# Fitting a minibinder to a Pseudomonas lumazine-binding protein

A surface that mixes charged and aromatic groups poses a chemical problem: a binder must cover the nonpolar parts without cutting charges off from water or a partner. This site, on a lumazine-binding protein from Pseudomonas, combined an acidic loop, an arginine-rich stretch and strands bearing aromatic rings.

Target sequence: MSTPKSELLKVIQRYFDALYFGRSDWFNEIFHAEARLFSSTDDEFIMLDLPLYLERITRREAPAQRNDPRVDEIISLEMPTPTTAHVRVRDLYLPQSFVDDMTLIFLGDTWKIVSKVWHYEAA

Starting binder sequence: MDELDRVLNELGIDDPAFRRKMRRFYERELAAALRRHGGRLNAAQRAAVAEAMRLLARQVRNGDHHP

Predicted structure:
């Protein structure tokens, strides 16, 4: 019997795997179609919708192609209500390290990412 | 002329805005490397910073450094 938390952790694991293997199809499964992604690292405002994000994942070199190391850390996970969650993770895209702050909703028996806000720094 | 300037010159990157962006990245990479190594870098460690800058410059030029 799966629990809401166990289902959330499966989505987060798929997120880490999608990053590492460059699997835009896996991102398409776990992101809500209306998701928005933001960053202002170094005063450079960036906003992406899901199609633009998937295109970048498809175009770029995946960490697996370089056999890069993985960190894949959950910094925090909160489920304050039955249909909302906040997850903050650390992951690598060398030579940089990323903190990705995500809000998720529970919809149709699964968790979907509706926003991702990121910041990067030297790894 | 420092190591970042050599890297950018080798890659044919002349745009001042691009070079300013890479300067910020370089300062961050250098500071991180110095922290890891107790405030000093040997030749191999400097080469690693330069390689990180080459990779990052290619990613930035291609729009690939935003996961």
């Amino acid at each position: 019997m799966s629990t809401p938390k166990s289902e959330l952790l499966k989505v987060i694991q798929r997120y880490f795997d999608a990053l590492y293997f460059g699997r835009s199809d896996w991102f398409n499964e776990i992101f809500h179609a209306e998701a928005r992604l933001f960053s202002s690292t170094d005063d450079e405002f960036i906003m992406l919708d899901l199609p633009l994000y998937l295109e970048r994942i498809t175009r770029r070199e995946a960490p697996a192609q370089r056999n890069d190391p993985r960190v894949d850390e959950i910094i925090s996970l909160e489920m304050p209500t039955p249909t909302t969650a906040h997850v903050r993770v650390r992951d690598l895209y060398l030579p940089q390290s990323f903190v990705d702050d995500m809000t998720l909703i529970f919809l149709g028996d699964t968790w979907k990412i509706v926003s991702k806000v990121w910041h990067y720094e030297a790894a | 002329m420092d190591e970042l300037d050599r890297v950018l010159n080798e890659l044919g990157i002349d745009d001042p805005a691009f070079r300013r962006k890479m300067r910020r990245f370089y300062e961050r990479e250098l500071a991180a490397a110095l922290r890891r190594h107790g405030g000093r870098l040997n030749a191999a460690q400097r080469a690693a910073v330069a390689e990180a800058m080459r990779l990052l410059a290619r990613q930035v030029r291609n729009g690939d450094h935003h996961p």

The 67-residue binder met the target with its second and third helices and its C-terminal tail. All structures and outcomes here were computed, and none was checked by experiment.

## Trial 1: Asp64→Leu

The substitution Asp64→Leu in the binder's tail was predicted to weaken binding. Aspartate had formed a salt bridge with target Arg59 and rested against Arg60. Leucine could not pair with either charge, but the variant had no reliable bound structure, so the cause remained uncertain.

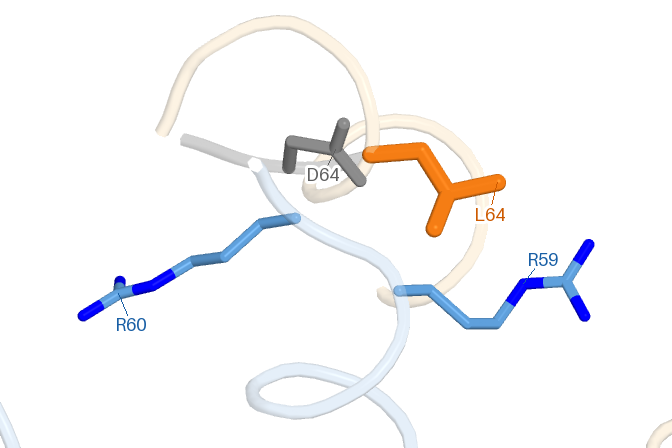
Asp64→Leu beside target Arg59 and Arg60, with the old side chain gray, the new one orange and target residues blue. Throughout, dashed lines are the polar contacts of just the one model drawn; the text counts only contacts that most of the models share.

## Trial 2: Phe25→Lys

With Phe25→Lys in the binder's second helix, predicted affinity was lower than for the starting design. Phenylalanine had lain against target Tyr120. Losing that aromatic contact may have mattered in this background, although the lysine variant could not be placed with confidence.

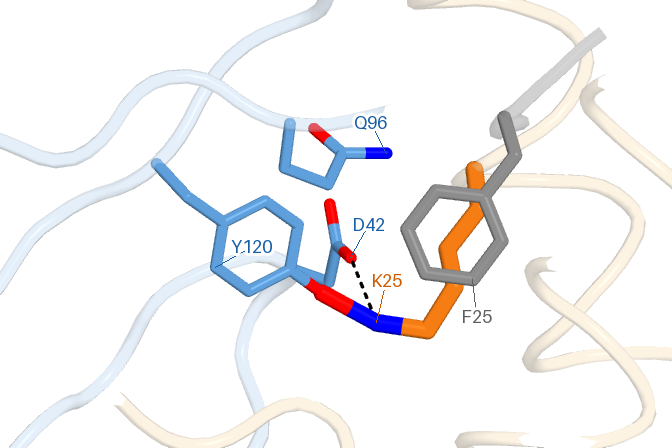
Phe25→Lys with target Asp42, Gln96 and Tyr120.

## Trial 3: Arg36→Pro, Leu56→Gly and Gln59→Phe

Together, Arg36→Pro, Leu56→Gly and Gln59→Phe were expected to hurt. Binder Arg36 had hydrogen-bonded to the backbone of target Ala123, and Leu56 had covered target Pro95 and Gln96. Binder Gln59 had touched target Tyr93 and bonded to the Leu94 backbone. No dependable complex emerged. Proline and glycine may have destabilized their helices, but no single substitution could be blamed.

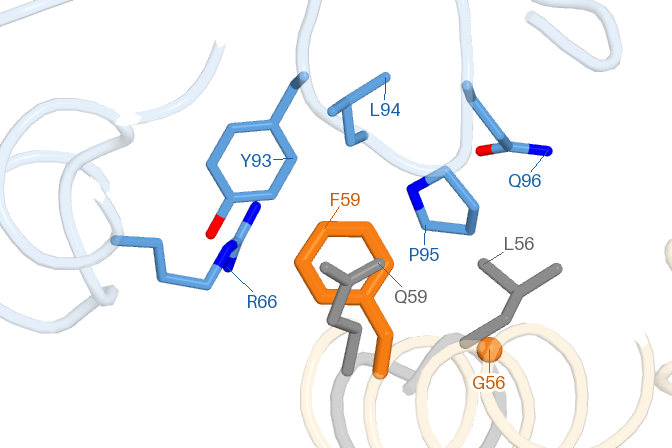
Gln59→Phe and Leu56→Gly, overlaid on the earlier design's pose, near target Tyr93, Leu94, Pro95 and Gln96.

## Trial 4: Arg28→Asp, Ala52→Leu and Gln59→Lys

Combining Arg28→Asp, Ala52→Leu and Gln59→Lys in the binder's helices lowered predicted affinity. Arg28 had formed a salt bridge with target Asp42, Ala52 had sat against target Pro95, and Gln59 had engaged target Tyr93 and Leu94. Repulsion between aspartates or crowding at the proline was plausible, but the variant's placement was too uncertain to tell.

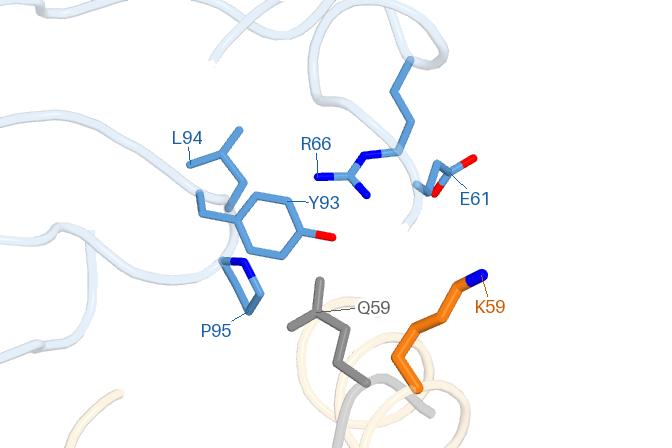
Gln59→Lys, overlaid on the earlier design's pose, near target Arg66, Tyr93 and Leu94.

## Trial 5: Asp64→Ser

Asp64→Ser in the tail was predicted to weaken binding. Serine was polar but lacked the charge that had paired with target Arg59, and no convincing bound arrangement was found. Taken with trial 1, this suggested that the starting design depended on that salt bridge.

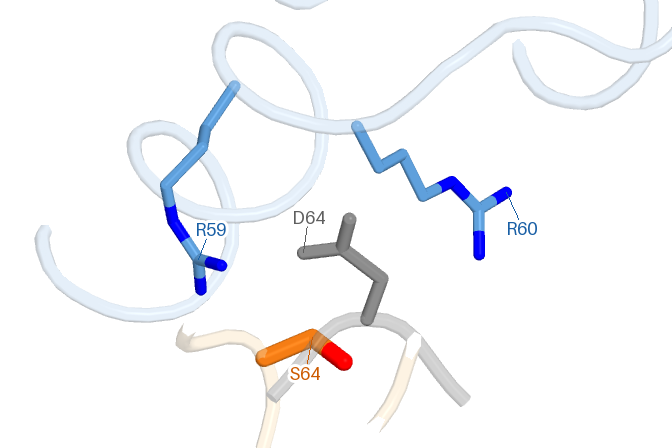
Asp64→Ser, overlaid on the earlier design's pose, beside target Arg59 and Arg60.

## Trial 6: Phe25→Tyr and His66→Asp

Predicted affinity was lower with Phe25→Tyr and His66→Asp. Binder Phe25 had contacted target Tyr120, while His66 had leaned on target Ile46 and Trp118. A carboxylate might have been costly beside those nonpolar groups, but the new contacts were unresolved and the substitutions were not separated. The starting sequence remained the best design so far.

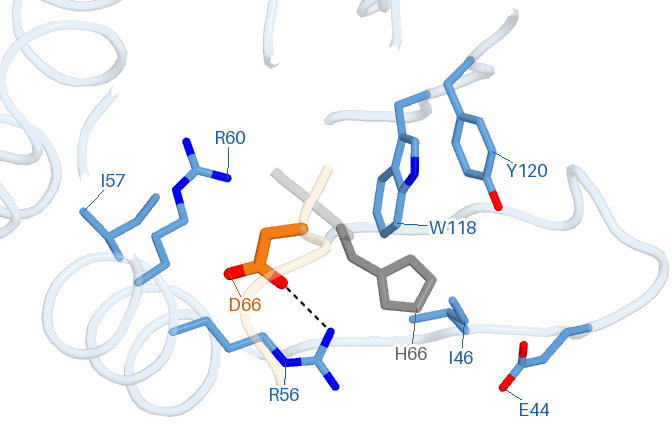
His66→Asp among target Glu44, Ile46, Arg60 and Trp118.

## Trial 7: Phe25→Lys, Glu29→Tyr and Asp64→Leu

The combination of Phe25→Lys, Glu29→Tyr and Asp64→Leu was predicted to strengthen binding, and all were carried forward. Binder Lys25 replaced ring packing on target Tyr120 with a hydrogen bond and formed a salt bridge with target Glu44. One turn along the helix, Tyr29 kept glutamate's contact with target Ala122 and also reached Pro95. Binder Leu64 gave up the salt bridge but lay against target Arg59 and Arg60, whose side chains offered nonpolar stems as well as charged tips.

Lys25 and Leu64 had each been unfavorable alone. Tyr29 may have supported an arrangement that suited them, but it was never tested by itself.

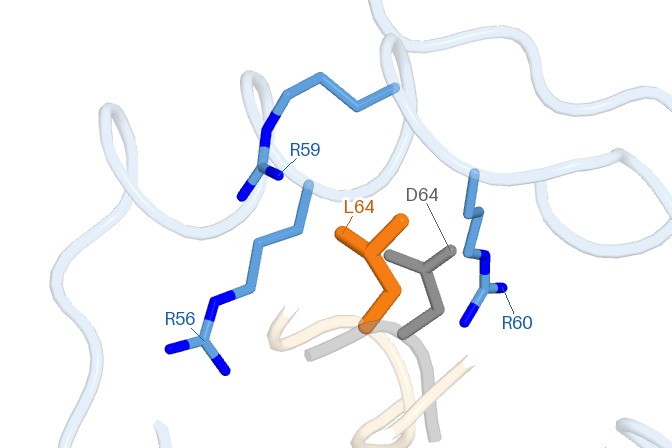
Asp64→Leu with target Arg56, Arg59 and Arg60.

## Trial 8: Leu64→Asp and Pro67→His

Leu64→Asp and Pro67→His left predicted affinity about the same. Binder Asp64 restored the salt bridge with target Arg59. At the tail's tip, His67 retained proline's contacts with target Tyr53, Phe98 and Trp118, reached Leu19, and added hydrogen bonds to Asp91, Asp100 and Lys116. Meanwhile, binder His66 lost contact with target Trp118. The added bonds brought no clear net benefit, and neither substitution was kept.

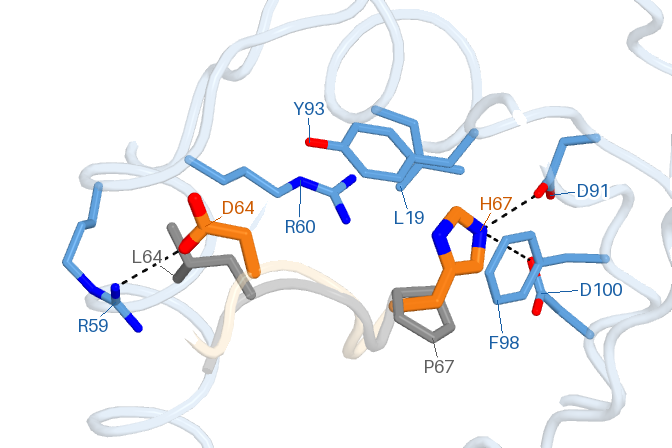
Pro67→His and Leu64→Asp with target Arg59, Arg60, Asp91, Phe98 and Asp100.

## Trial 9: Leu56→Trp

Leu56→Trp in the binder's third helix was expected to help, and it entered the best design so far. Leucine had by then touched only target Pro95, whereas tryptophan spanned Pro95, Gln96 and Tyr120. The tail also gained contacts with target Glu44, Arg56 and Tyr93. The broader coverage apparently outweighed the loss of salt bridges from binder Lys21 and Lys25 to target Glu44, and of the Lys25 hydrogen bond to target Tyr120.

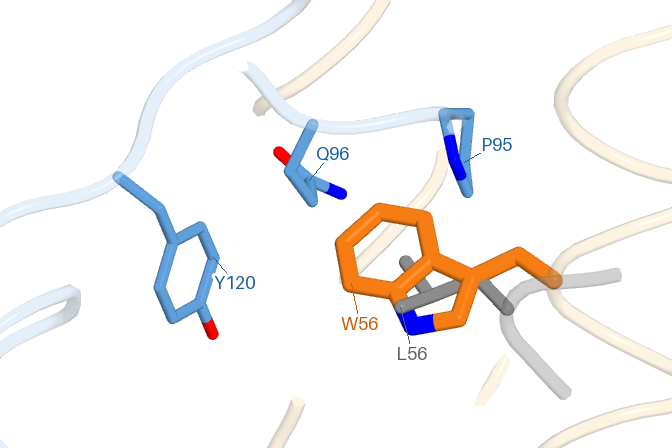
Leu56→Trp beside target Pro95, Gln96 and Tyr120.

## Trial 10: Leu55→Arg and Pro67→His

Pairing Leu55→Arg with Pro67→His was predicted to weaken binding. In the third helix, Leu55 had nestled against target Arg66, Leu94 and Pro95. Arginine found a salt bridge with target Asp68 but left Leu94 and Pro95 and brought its positive charge close to Arg66. Binder His67 made the same contacts as in trial 8, so Arg55 seemed the likelier cause, though it was not isolated.

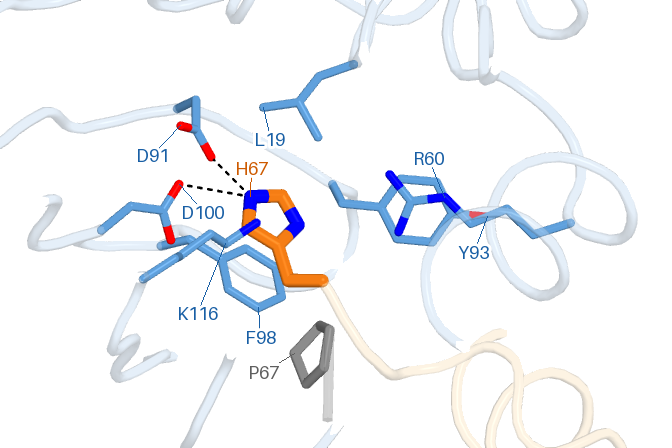
Pro67→His, with the old binder overlaid on the new pose, near target Leu19, Asp91, Phe98 and Asp100.

## Trial 11: His66→Ile

Predicted affinity was higher with His66→Ile, which was retained. Histidine had contacted target Glu44 and Ile46, with a backbone hydrogen bond to Arg56. Isoleucine instead settled among target Leu48, Tyr53, Arg56 and Trp118, and its backbone bonded to Arg60. These largely hydrophobic surroundings probably suited a branched, nonpolar side chain. Binder Lys25 also recovered its bonds to target Glu44 and Tyr120.

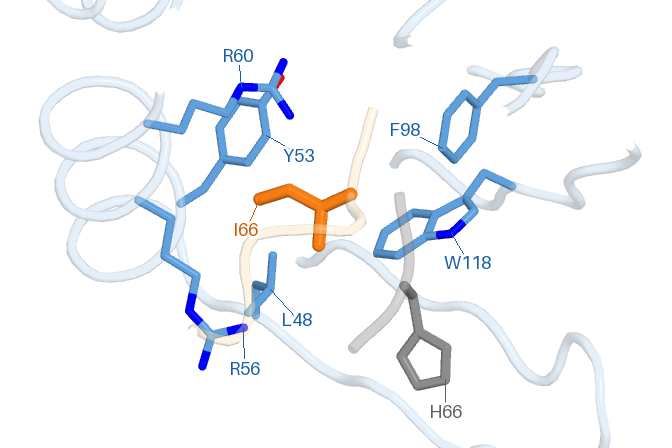
His66→Ile, with the old binder overlaid on the new pose, among target Leu48, Tyr53, Arg56 and Trp118.

## Trial 12: Gly63→Ser

Gly63→Ser, at the start of the tail, was expected to hurt greatly. In the best design so far, the glycine backbone had hydrogen-bonded to target Arg56. The serine variant yielded no trustworthy complex. Because serine could in principle make the same backbone bond, the contacts did not explain the loss.

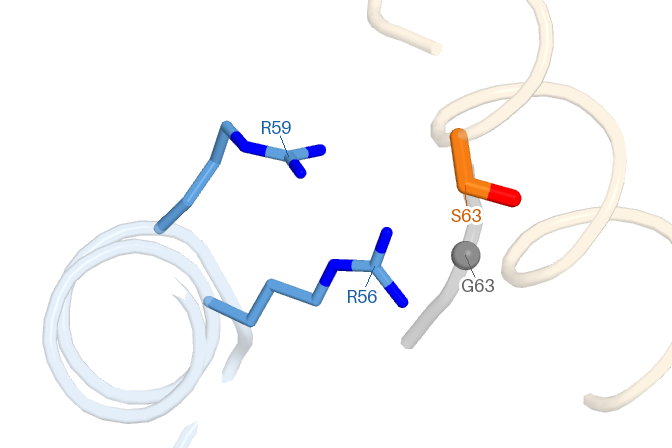
Gly63→Ser, overlaid on the earlier design's pose, near target Arg56 and Arg59.

## Trial 13: Ala32→Val and Gly63→Asn

Ala32→Val with Gly63→Asn was predicted to strengthen binding, and both were kept. In the second helix, valine rested on target Ala122, which alanine had only grazed. Asparagine preserved the backbone bond to target Arg56 and also packed against it, while binder Lys25 gained contact with target Asp42. Either substitution could have supplied the benefit, but position 63 evidently had room for a side chain.

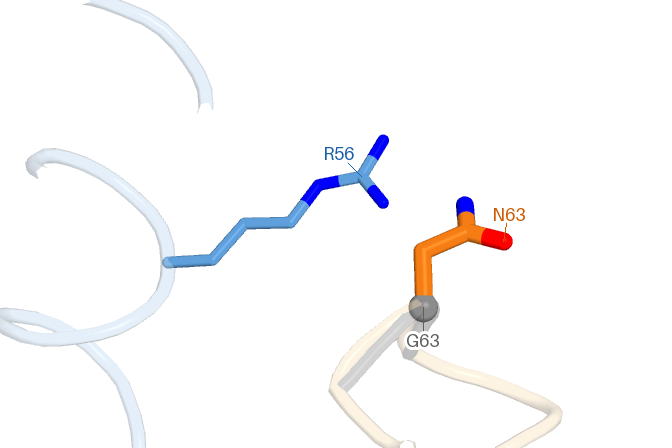
Gly63→Asn beside target Arg56.

## Trial 14: Asn9→Gln

Asn9→Gln in the binder's first helix was expected to make little difference. Neither amide had a lasting contact with the target, which probably explained the indifference to length. Asn9 stayed.

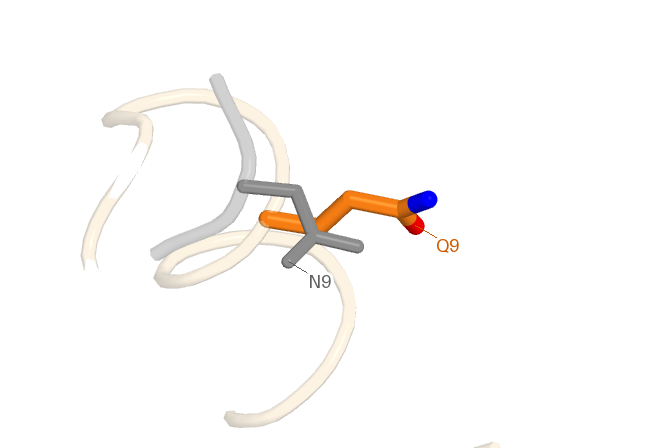
Asn9→Gln, with no target residue near enough to be drawn.

## Trial 15: Ile66→His

The reversal Ile66→His made predicted affinity far lower. Histidine kept the contact with target Trp118 but lost those with Leu48, Tyr53, Arg56 and Arg60. Neighboring binder His65 also came away from target Glu44 and Ile46, suggesting that the disturbance spread along the tail.

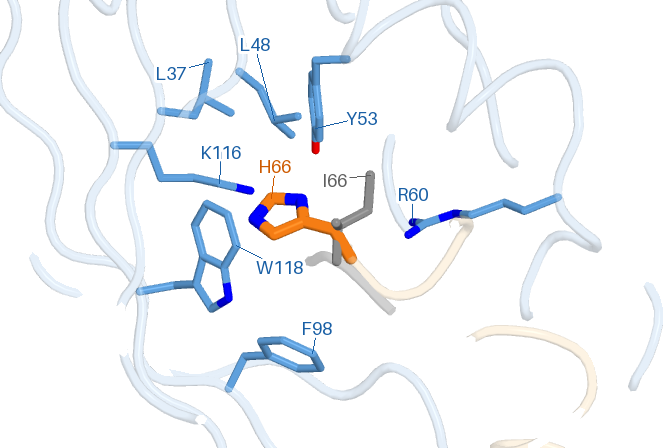
Ile66→His among target Leu48, Tyr53, Arg60 and Trp118.

## Trial 16: Ile66→His and Pro67→Asn

Ile66→His together with Pro67→Asn was predicted to weaken binding, and the pair was discarded. This time histidine held all of isoleucine's contacts. Binder Asn67 traded proline's packing on target Asp100 and Trp118 for Leu19 and Tyr93, and added hydrogen bonds to target Arg60 and Asp91. The contacts alone did not explain the decline, although burying a polar ring in place of isoleucine may have been costly.

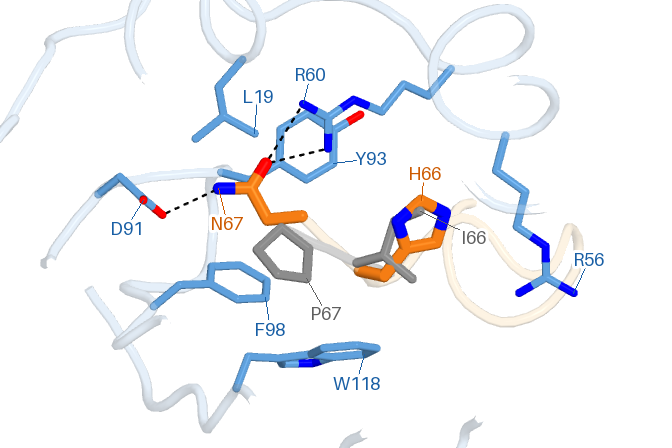
Pro67→Asn and Ile66→His with target Leu19, Arg60, Asp91, Tyr93 and Trp118.

## Trial 17: Ala57→Val and Pro67→Asn

With Ala57→Val and Pro67→Asn, predicted affinity was higher, and both were adopted. Position 57 in the binder's third helix had no persistent target contact before or after. Binder Asn67 kept proline's packing on target Phe98 and its backbone bonds to Tyr53 and Lys116. It again reached target Leu19 and Tyr93 and bonded to Arg60 and Asp91, as suited an amide able to both accept and donate hydrogen bonds. The milder loss in trial 16 than in trial 15 also pointed to a benefit from Asn67, though Val57 may have contributed indirectly.

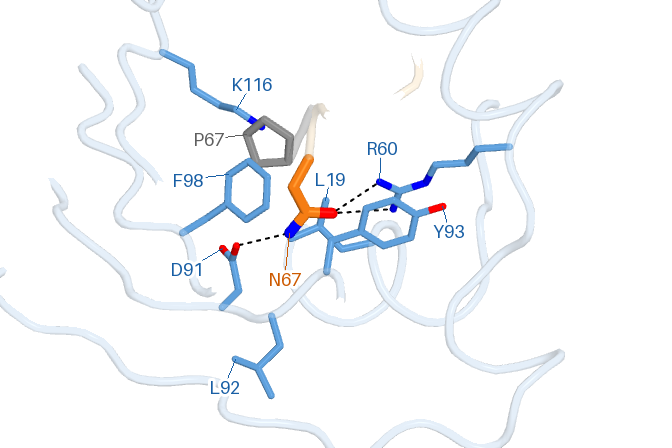
Pro67→Asn among target Leu19, Arg60, Asp91, Tyr93, Phe98 and Lys116.

## What the predictions favored

Trial 17 gave the best design overall, with a confidently modelled interface and far higher predicted affinity than the start. It carried Phe25→Lys, Glu29→Tyr, Ala32→Val, Leu56→Trp, Ala57→Val, Gly63→Asn, Asp64→Leu, His66→Ile and Pro67→Asn.

Final binder sequence: MDELDRVLNELGIDDPAFRRKMRRKYERYLAVALRRHGGRLNAAQRAAVAEAMRLWVRQVRNNLHIN

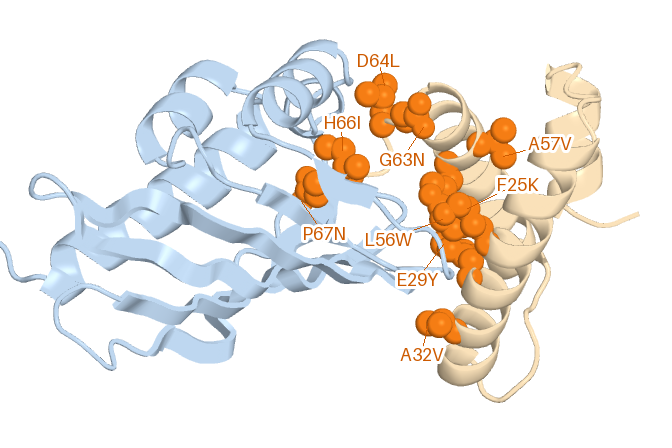
The final complex, with the target pale blue, the binder pale orange and side chains that differ from the start as orange spheres.

The predictions favored a binder that faced the target's acidic Asp42–Glu44 loop with positive side chains at positions 21, 25 and 28, and target Glu121 with Arg36. Around target Pro95, Tyr120 and Ala122, they favored aromatic rings at binder positions 29 and 56 and aliphatic groups at 32, 52 and 55, with Gln59 bonding to the target backbone nearby. In the tail, the clearest preference was for nonpolar Ile66 against target Tyr53 and Trp118, accompanied by small amides at 63 and 67.

The predictions disfavored histidine in place of binder Ile66 and serine at 63. Less certainly, they argued against like charges facing target Asp42 or Arg66, and against proline or glycine in the contacting helices. Binder Lys25 and Leu64 were favored only in combination with Tyr29, so a side chain's predicted value depended on the rest of the design.